User: The target is a bacterial lipocalin-like domain-containing protein. What site does this 93-residue minibinder occupy?

Target: MSTKKLDQTLLGKWKVIGCQLNGVWLPAPIFEHFIYSFPDTNNFRLDWSELTFPQYVGGFPKSESGKIKIKKGSNQIDLIPSSGPFQGKTFKGIYELDHDILKANFGLPGKDRPCQFSAGQGQVYEIWQRL

Starting binder: SAIFLVFYFIRFLKNNPDEVRRLVERYSDKARKLLREDFGGLTLEDVRDVISKIASIPEDDLREYFINAPTKDISLIFFLFYFLPRAYELENR

Predicted structure:
């Protein structure tokens, strides 16, 4: 039994309950409406359609999606957005699932895969709670 | 990640510096209070400086700026992300 069944335990929806970018914790109003989902074992979706933001920011999408890749027998996860400013770029990350809490730390495009669960320079760290 | 929204917001800041400055100055008392209470160590002058700094960055360089932004810049961008919607709410009352 060498195949990790992580994809099945990730399925469903998750809300973002914490986010750190380049060493800075985001204020809750930025992420409080963000919903991550893994509709299947190869895809992610991030939705912020509930976020009320002034029309002057209009023209940006209300969701992003893309591919995920999980390396067997490891805590490694890659996200490859299908659209937006980082379309086709790889976010090399690590994750840890503990019951209903998922922690994930990603290097921004061009940065190395993190080895810790906190965002240093060029990294984004997120904490998700299962819905 | 929330970073997609943050990047779109940085682009908005770059392309709309006069509107952002107007709101910061129009509601400067509220901006100062928020900076003191929730963004300690940051000043209104820091906010003015980051607005001008971002406005000066060529569009093709914004992704690299975002990836490598100093901690202080990120904090000021988050302040603006929180402050501006509240400033617009005040104007629409």
């Amino acid at each position: 039994m060498s195949t990790k069944k992580l994809d099945q335990t990730l399925l469903g929806k998750w809300k973002v309950i914490g986010c750190q970018l380049n060493g800075v914790w985001l204020p809750a109003p930025i992420f409080e409406h963000f919903i991550y989902s893994f509709p299947d074992t190869n895809n992610f979706r991030l939705d912020w359609s509930e976020l009320t933001f002034p029309q002057y920011v209009g023209g940006f999408p209300k969701s992003e999606s893309g591919k995920i890749k999980i390396k067997k027998g490891s805590n490694q996860i890659d996200l490859i957005p299908s659209s937006g400013p980082f379309q086709g770029k790889t976010f090399k990350g690590i994750y840890e699932l503990d019951h209903d809490i998922l922690k994930a730390n990603f290097g921004l495009p061009g940065k190395d895969r993190p080895c810790q669960f906190s965002a240093g320079q060029g990294q984004v760290y997120e904490i998700w709670q299962r819905l | 990640s929330a970073i997609f929204l943050v990047f779109y917001f940085i682009r908005f800041l770059k392309n709309n510096p006069d509107e952002v400055r107007r709101l910061v100055e129009r509601y400067s008392d509220k901006a100062r209070k928020l900076l003191r209470e929730d963004f300690g160590g940051l000043t209104l002058e820091d906010v003015r400086d980051v607005i001008s700094k971002i406005a000066s960055i060529p569009e093709d360089d914004l992704r690299e700026y975002f990836i490598n932004a100093p901690t202080k810049d990120i904090s000021l961008i988050f302040f603006l992300f929180y402050f501006l919607p509240r400033a617009y709410e005040l104007e629409n009352r």

Model: A largely hydrophobic site of strands, loops and short helices, including target Phe34, Trp48, Phe53 and Phe86. All structures and outcomes here are computed, not measured. Each step is compared with the baseline, the best design so far.

User: What does I3A do? In helix 1, binder Ile3 rests against target Leu21, Phe91 and Val124.

Model: It is expected to enhance affinity and becomes the baseline. Alanine only grazes the target, but binder Phe4, Val6 and Phe9 gain contacts with target Phe44, Leu21 and Phe60, respectively. Less bulk may let the helix settle better.

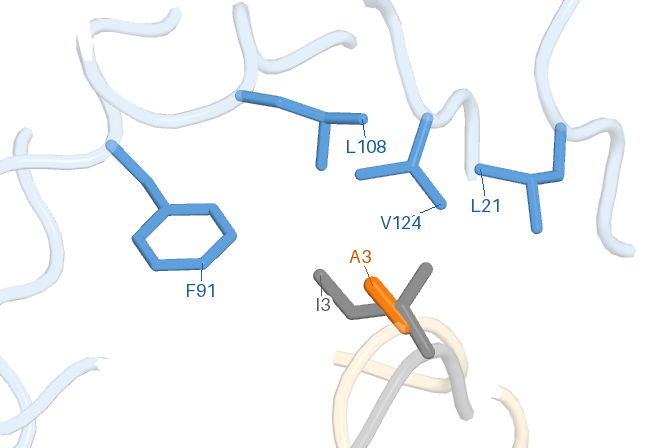
I3A is shown with the old side chain gray, the new orange, and target Leu21, Phe91, Leu108 and Val124 blue. Each close-up shows one of several predicted models, with close polar atoms joined by dashes; the description keeps to bonds found in a majority of the models.

User: And F66A/I74T/F81Y? Binder Phe66 touches target Leu21, Phe86 and Leu108; Ile74 meets target Asn22 and Val24; Phe81 meets target Ile30 and Phe53.

Model: The combination scores about level, so the baseline stays. Ala66 keeps only a backbone hydrogen bond to target Asn22, while Thr74 and Tyr81 retain their partners. The ring at 66 seems dispensable in this combination.

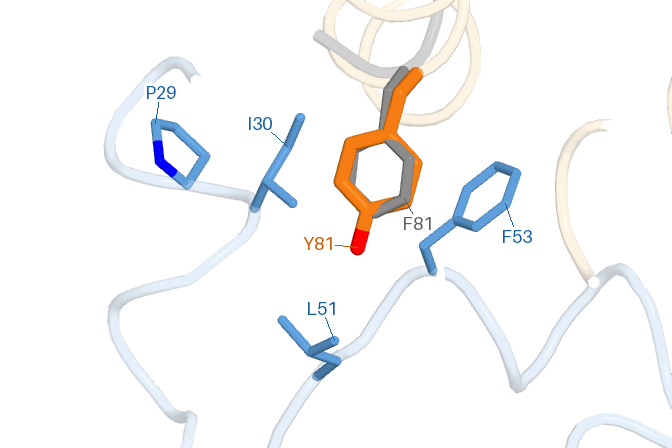
F81Y appears beside target Pro29, Ile30, Leu51 and Phe53.

User: What about L5F? Binder Leu5 contacts target Phe34, Trp48 and Phe60.

Model: It is predicted to be harmless but is not kept. The ring also reaches target Ile30 and Leu51, without apparent benefit.

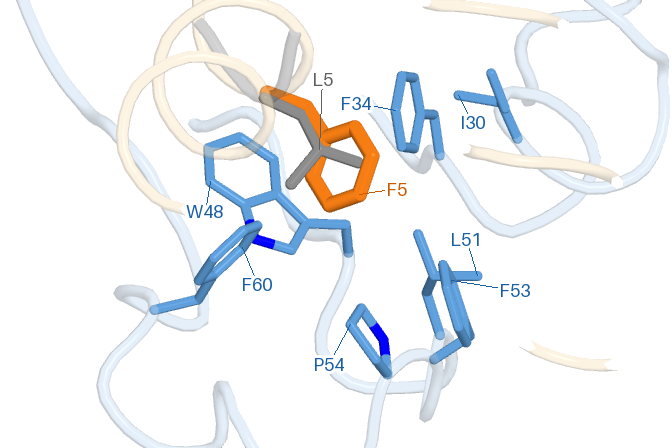
L5F is shown among target Ile30, Phe34, Trp48, Leu51 and Phe60.

User: And Y82W, where binder Tyr82 in helix 6 lies against target Pro29?

Model: Predicted affinity hardly moves, and tyrosine stays. Tryptophan meets the same proline, which probably offers little extra surface for a larger ring.

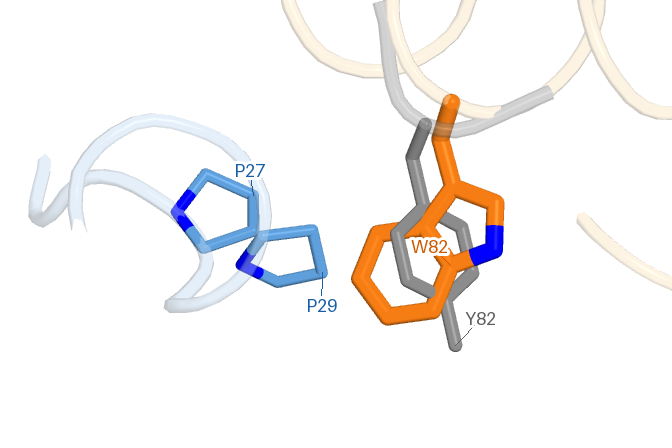
Y82W appears with target Pro27 and Pro29.

User: How does A2W/L5K/Y88Q fare? Binder Ala2 touches target Cys19 and Phe34; Leu5 meets target Phe34, Trp48 and Phe60; Tyr88 meets target Phe53 and Tyr56.

Model: This step scores below the baseline and is dropped. Trp2 spreads onto target Leu21, Leu26 and Val124, Lys5 exchanges target Phe60 for Leu51, and Gln88 only brushes target Phe53. Crowding, a charge in hydrophobic surroundings or lost aromatic packing could each contribute.

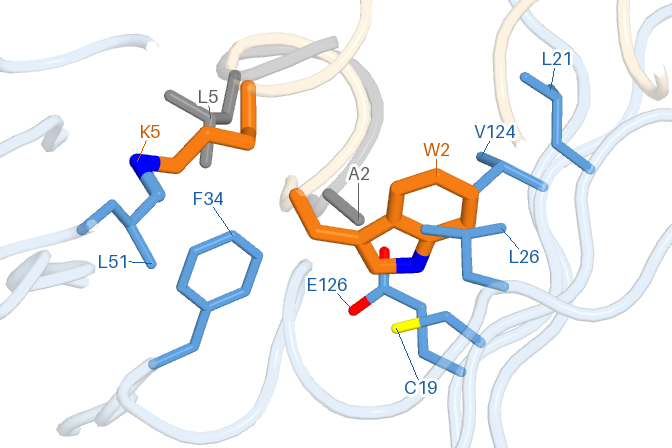
A2W/L5K is shown with target Cys19, Leu21, Phe34, Leu51 and Glu126.

User: What about L5V, again replacing the leucine against target Phe34, Trp48 and Phe60?

Model: It is predicted to be helpful and joins the baseline. Valine keeps target Phe34 and Trp48, while binder Ile74 gains target Leu21 and binder Tyr82 gains target Pro27. Other contacts disappear, so a shift in seating is plausible, but the cause is unclear.

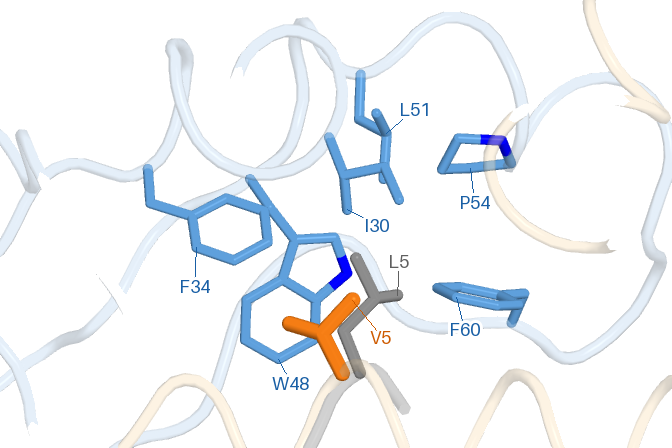
L5V appears among target Phe34, Trp48, Leu51 and Phe60.

User: And F66L/T71P/F78S? Binder Phe66 contacts target Leu21, Phe86 and Leu108; Thr71 skims target Asn22 and Val24; Phe78 covers target Leu21 and Val24 through Pro27.

Model: Together they score above the baseline and are carried forward. Leu66 touches target Phe86 and hydrogen-bonds through its backbone to target Asn22, Pro71 makes glancing contacts, and Ser78 retains only target Pro27. Smaller side chains may ease the fit, or proline may steady the start of helix 6; no single edit can be credited.

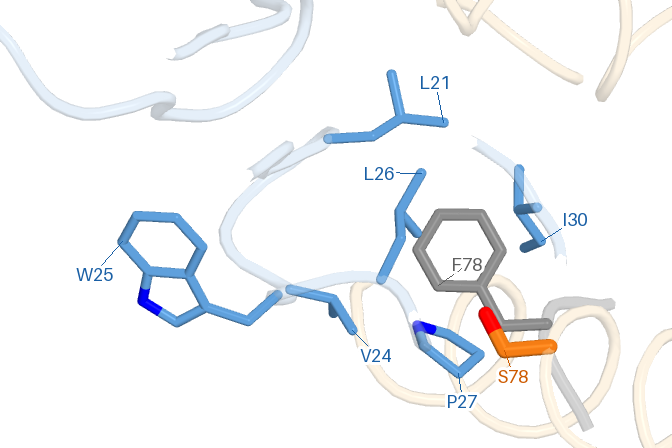
F78S is shown beside target Leu21, Val24, Trp25, Leu26 and Pro27.

User: What does P85I do? Binder Pro85 sits against target Phe53.

Model: Little change in affinity is expected, so proline stays. Isoleucine keeps that contact and adds target Pro29, suggesting either nonpolar residue serves.

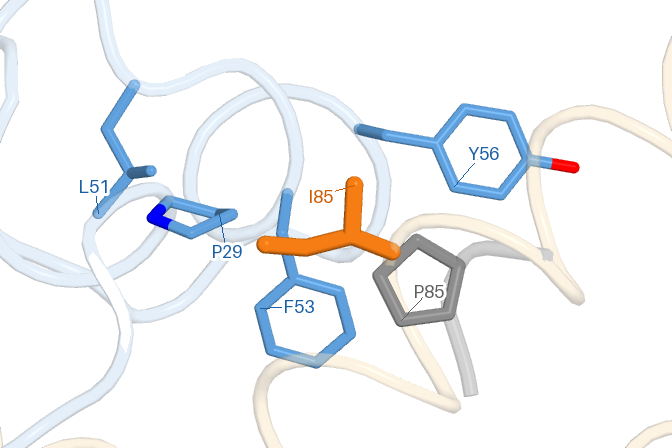
P85I appears with target Pro29, Leu51, Phe53 and Tyr56.

User: And A69E? In a loop, the backbone of binder Ala69 hydrogen-bonds to target Asn22 and Gln121.

Model: This edit is expected to reduce affinity and is dropped. Glu69 keeps the bond to target Gln121 but loses Asn22. The longer, charged side chain may disturb the loop's close approach.

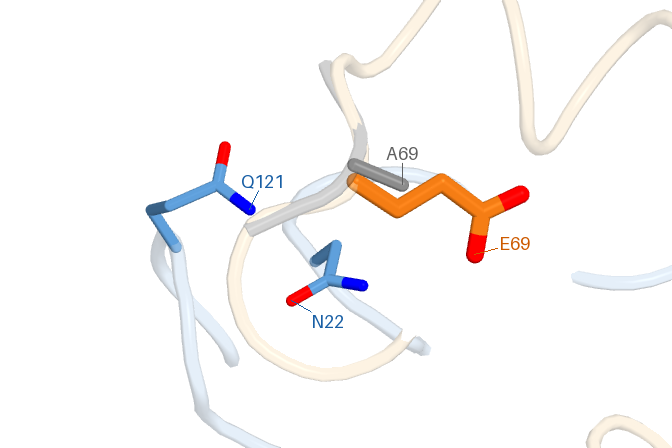
A69E is shown with target Asn22 and Gln121.

User: What about R63L? In helix 5, binder Arg63 leans on target Pro85 and Phe86.

Model: It scores about even, leaving the baseline unchanged. Leucine touches target Phe86 and Lys89, perhaps standing in for arginine's hydrocarbon stem.

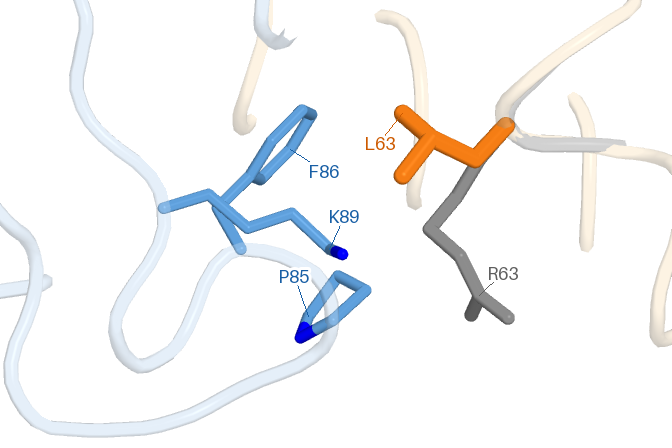
R63L appears beside target Pro85, Phe86 and Lys89.

User: And N68M? Binder Asn68 makes a backbone hydrogen bond to target Gln121.

Model: The edit is predicted to be harmless, though not adopted. Methionine keeps the bond, which uses no side-chain atoms.

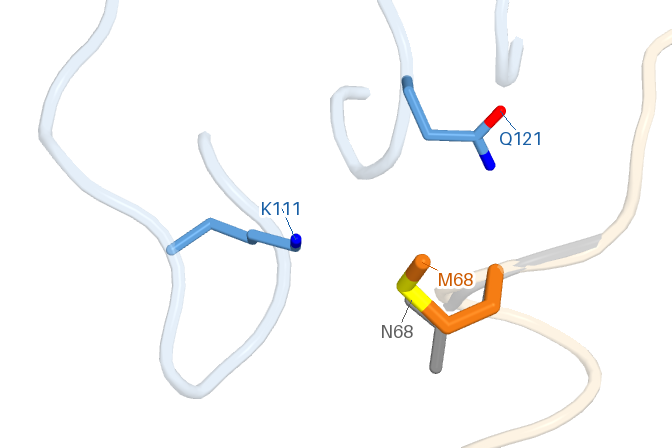
N68M is shown near target Lys111 and Gln121.

User: How about F12M, where binder Phe12 touches target Val57?

Model: No clear change is predicted, and phenylalanine remains. Methionine meets target Tyr56 instead, possibly trading one hydrophobic contact for a comparable one.

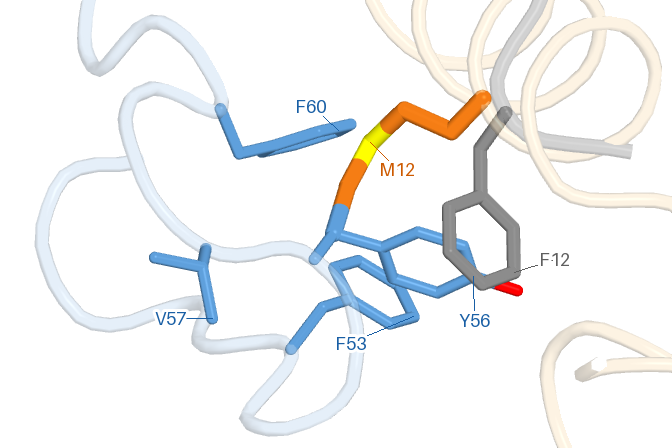
F12M appears with target Phe53, Tyr56, Val57 and Phe60.

User: And L84Y? Binder Leu84 contacts target Phe53.

Model: It roughly matches the baseline, which stands. Tyrosine finds no consistent partner, suggesting that leucine's contact contributes little.

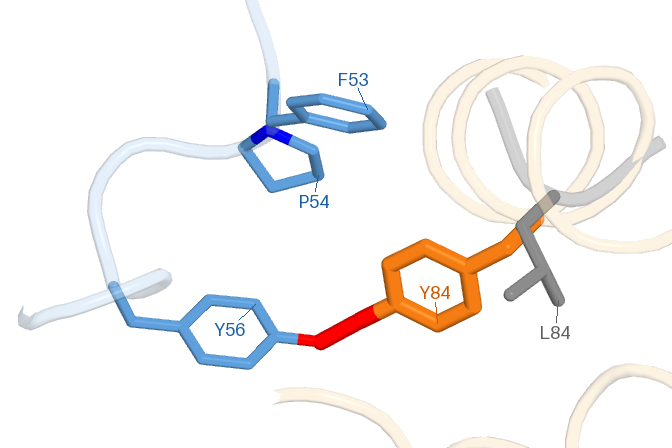
L84Y is shown with target Phe53, Pro54 and Tyr56.

User: What does V5L do? Binder Val5 now touches target Phe34, Trp48 and Leu51.

Model: Expected affinity is similar, so valine stays. Leucine adds target Phe60, while binder Ser1 loses its hydrogen bond to target Glu126. Valine's earlier advantage may depend on the surrounding sequence.

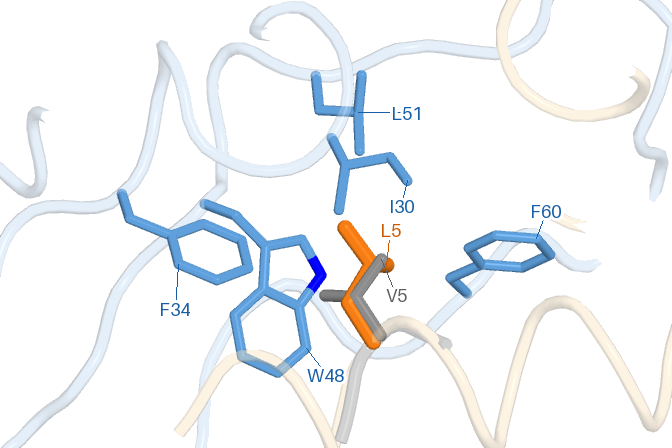
V5L appears among target Phe34, Trp48, Leu51 and Phe60.

User: And S1F? Binder Ser1 hydrogen-bonds to target Glu126 and, through its backbone, to target Tyr36.

Model: This step scores alongside the baseline and is not kept. Phenylalanine retains the backbone bond and reaches target Leu79, Phe91, Phe106 and Val124. That packing may just offset the lost Glu126 bond.

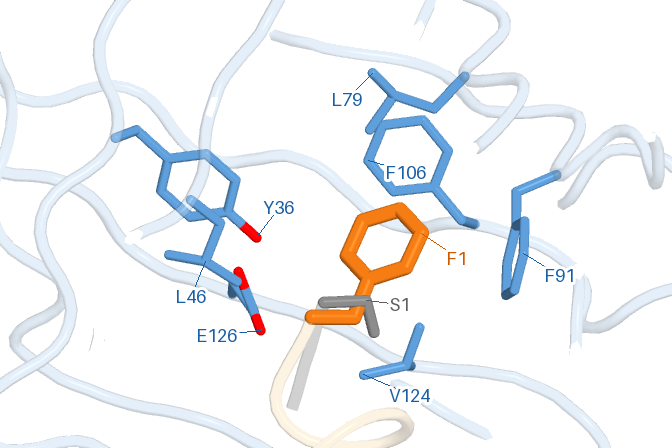
S1F is shown with target Tyr36, Leu79, Phe91, Phe106, Val124 and Glu126.

User: What about R63S, replacing the arginine against target Pro85 and Phe86?

Model: It is predicted to be harmless; arginine stays. Serine still touches target Phe86. Taken with leucine's result, this suggests neither charge nor length is essential here.

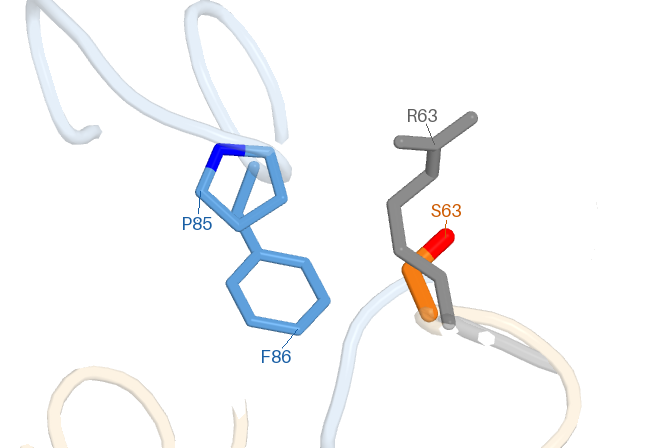
R63S appears beside target Pro85 and Phe86.

User: And N68L, at the asparagine whose backbone bonds to target Gln121?

Model: Modelled affinity is about the same, and the baseline holds. Leucine preserves the bond as methionine does, so the backbone probably matters most.

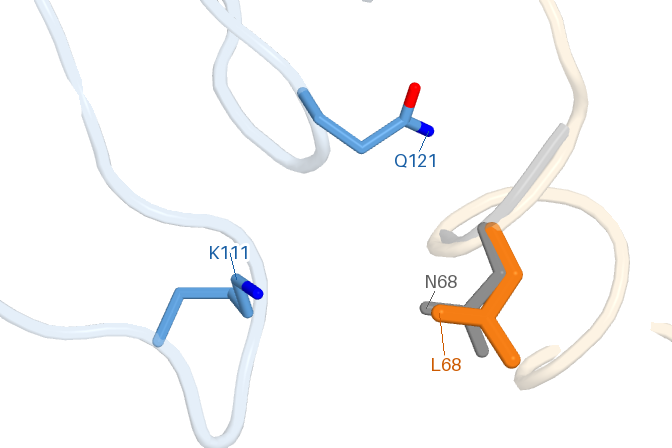
N68L is shown with target Lys111 and Gln121.

User: How does Y82F fare? Binder Tyr82 still lies on target Pro29.

Model: It scores roughly level and is not adopted. Phenylalanine keeps the contact, implying the hydroxyl adds little.

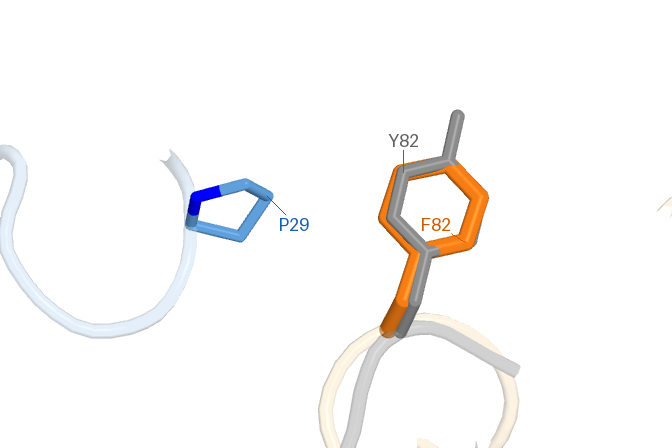
Y82F appears next to target Pro29.

User: Which design is best overall?

Model: The one carrying I3A/L5V/F66L/T71P/F78S, which scores far above the start and has a confidently predicted interface.

Final binder: SAAFVVFYFIRFLKNNPDEVRRLVERYSDKARKLLREDFGGLTLEDVRDVISKIASIPEDDLREYLINAPPKDISLISFLFYFLPRAYELENR

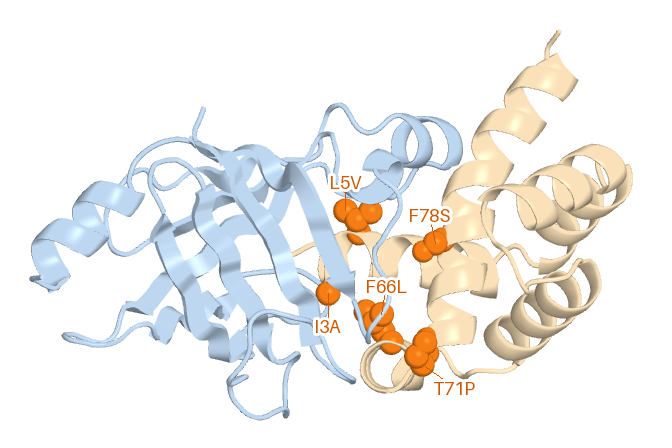
The final complex shows the target pale blue, the binder pale orange, and side chains differing from the start as orange spheres.

User: What does this target want from a binder?

Model: The predictions favor a first helix mixing aromatic and small residues. Binder Phe4 nestles among target Phe44, Trp48, Phe86 and Phe91, while binder Tyr8 meets target Trp48, Phe60 and Pro61, though neither ring is varied. Beside them, binder position 3 favors alanine over isoleucine, and position 5 suits a hydrophobic residue such as valine.

Binder positions 66 to 69 supply backbone hydrogen bonds to target Asn22 and Gln121, with alanine preferred at 69. Binder Leu66, Pro71 and Ser78 are favored as a set. In helix 6, aromatic residues at 81 and 82 cover target Pro29, Ile30 and Phe53. Binder positions 63 and 68 tolerate varied side chains.

The predictions argue against glutamate at 69 and the A2W/L5K/Y88Q combination, and show no clear reward for simply adding larger rings at binder positions 1, 5, 82 or 84.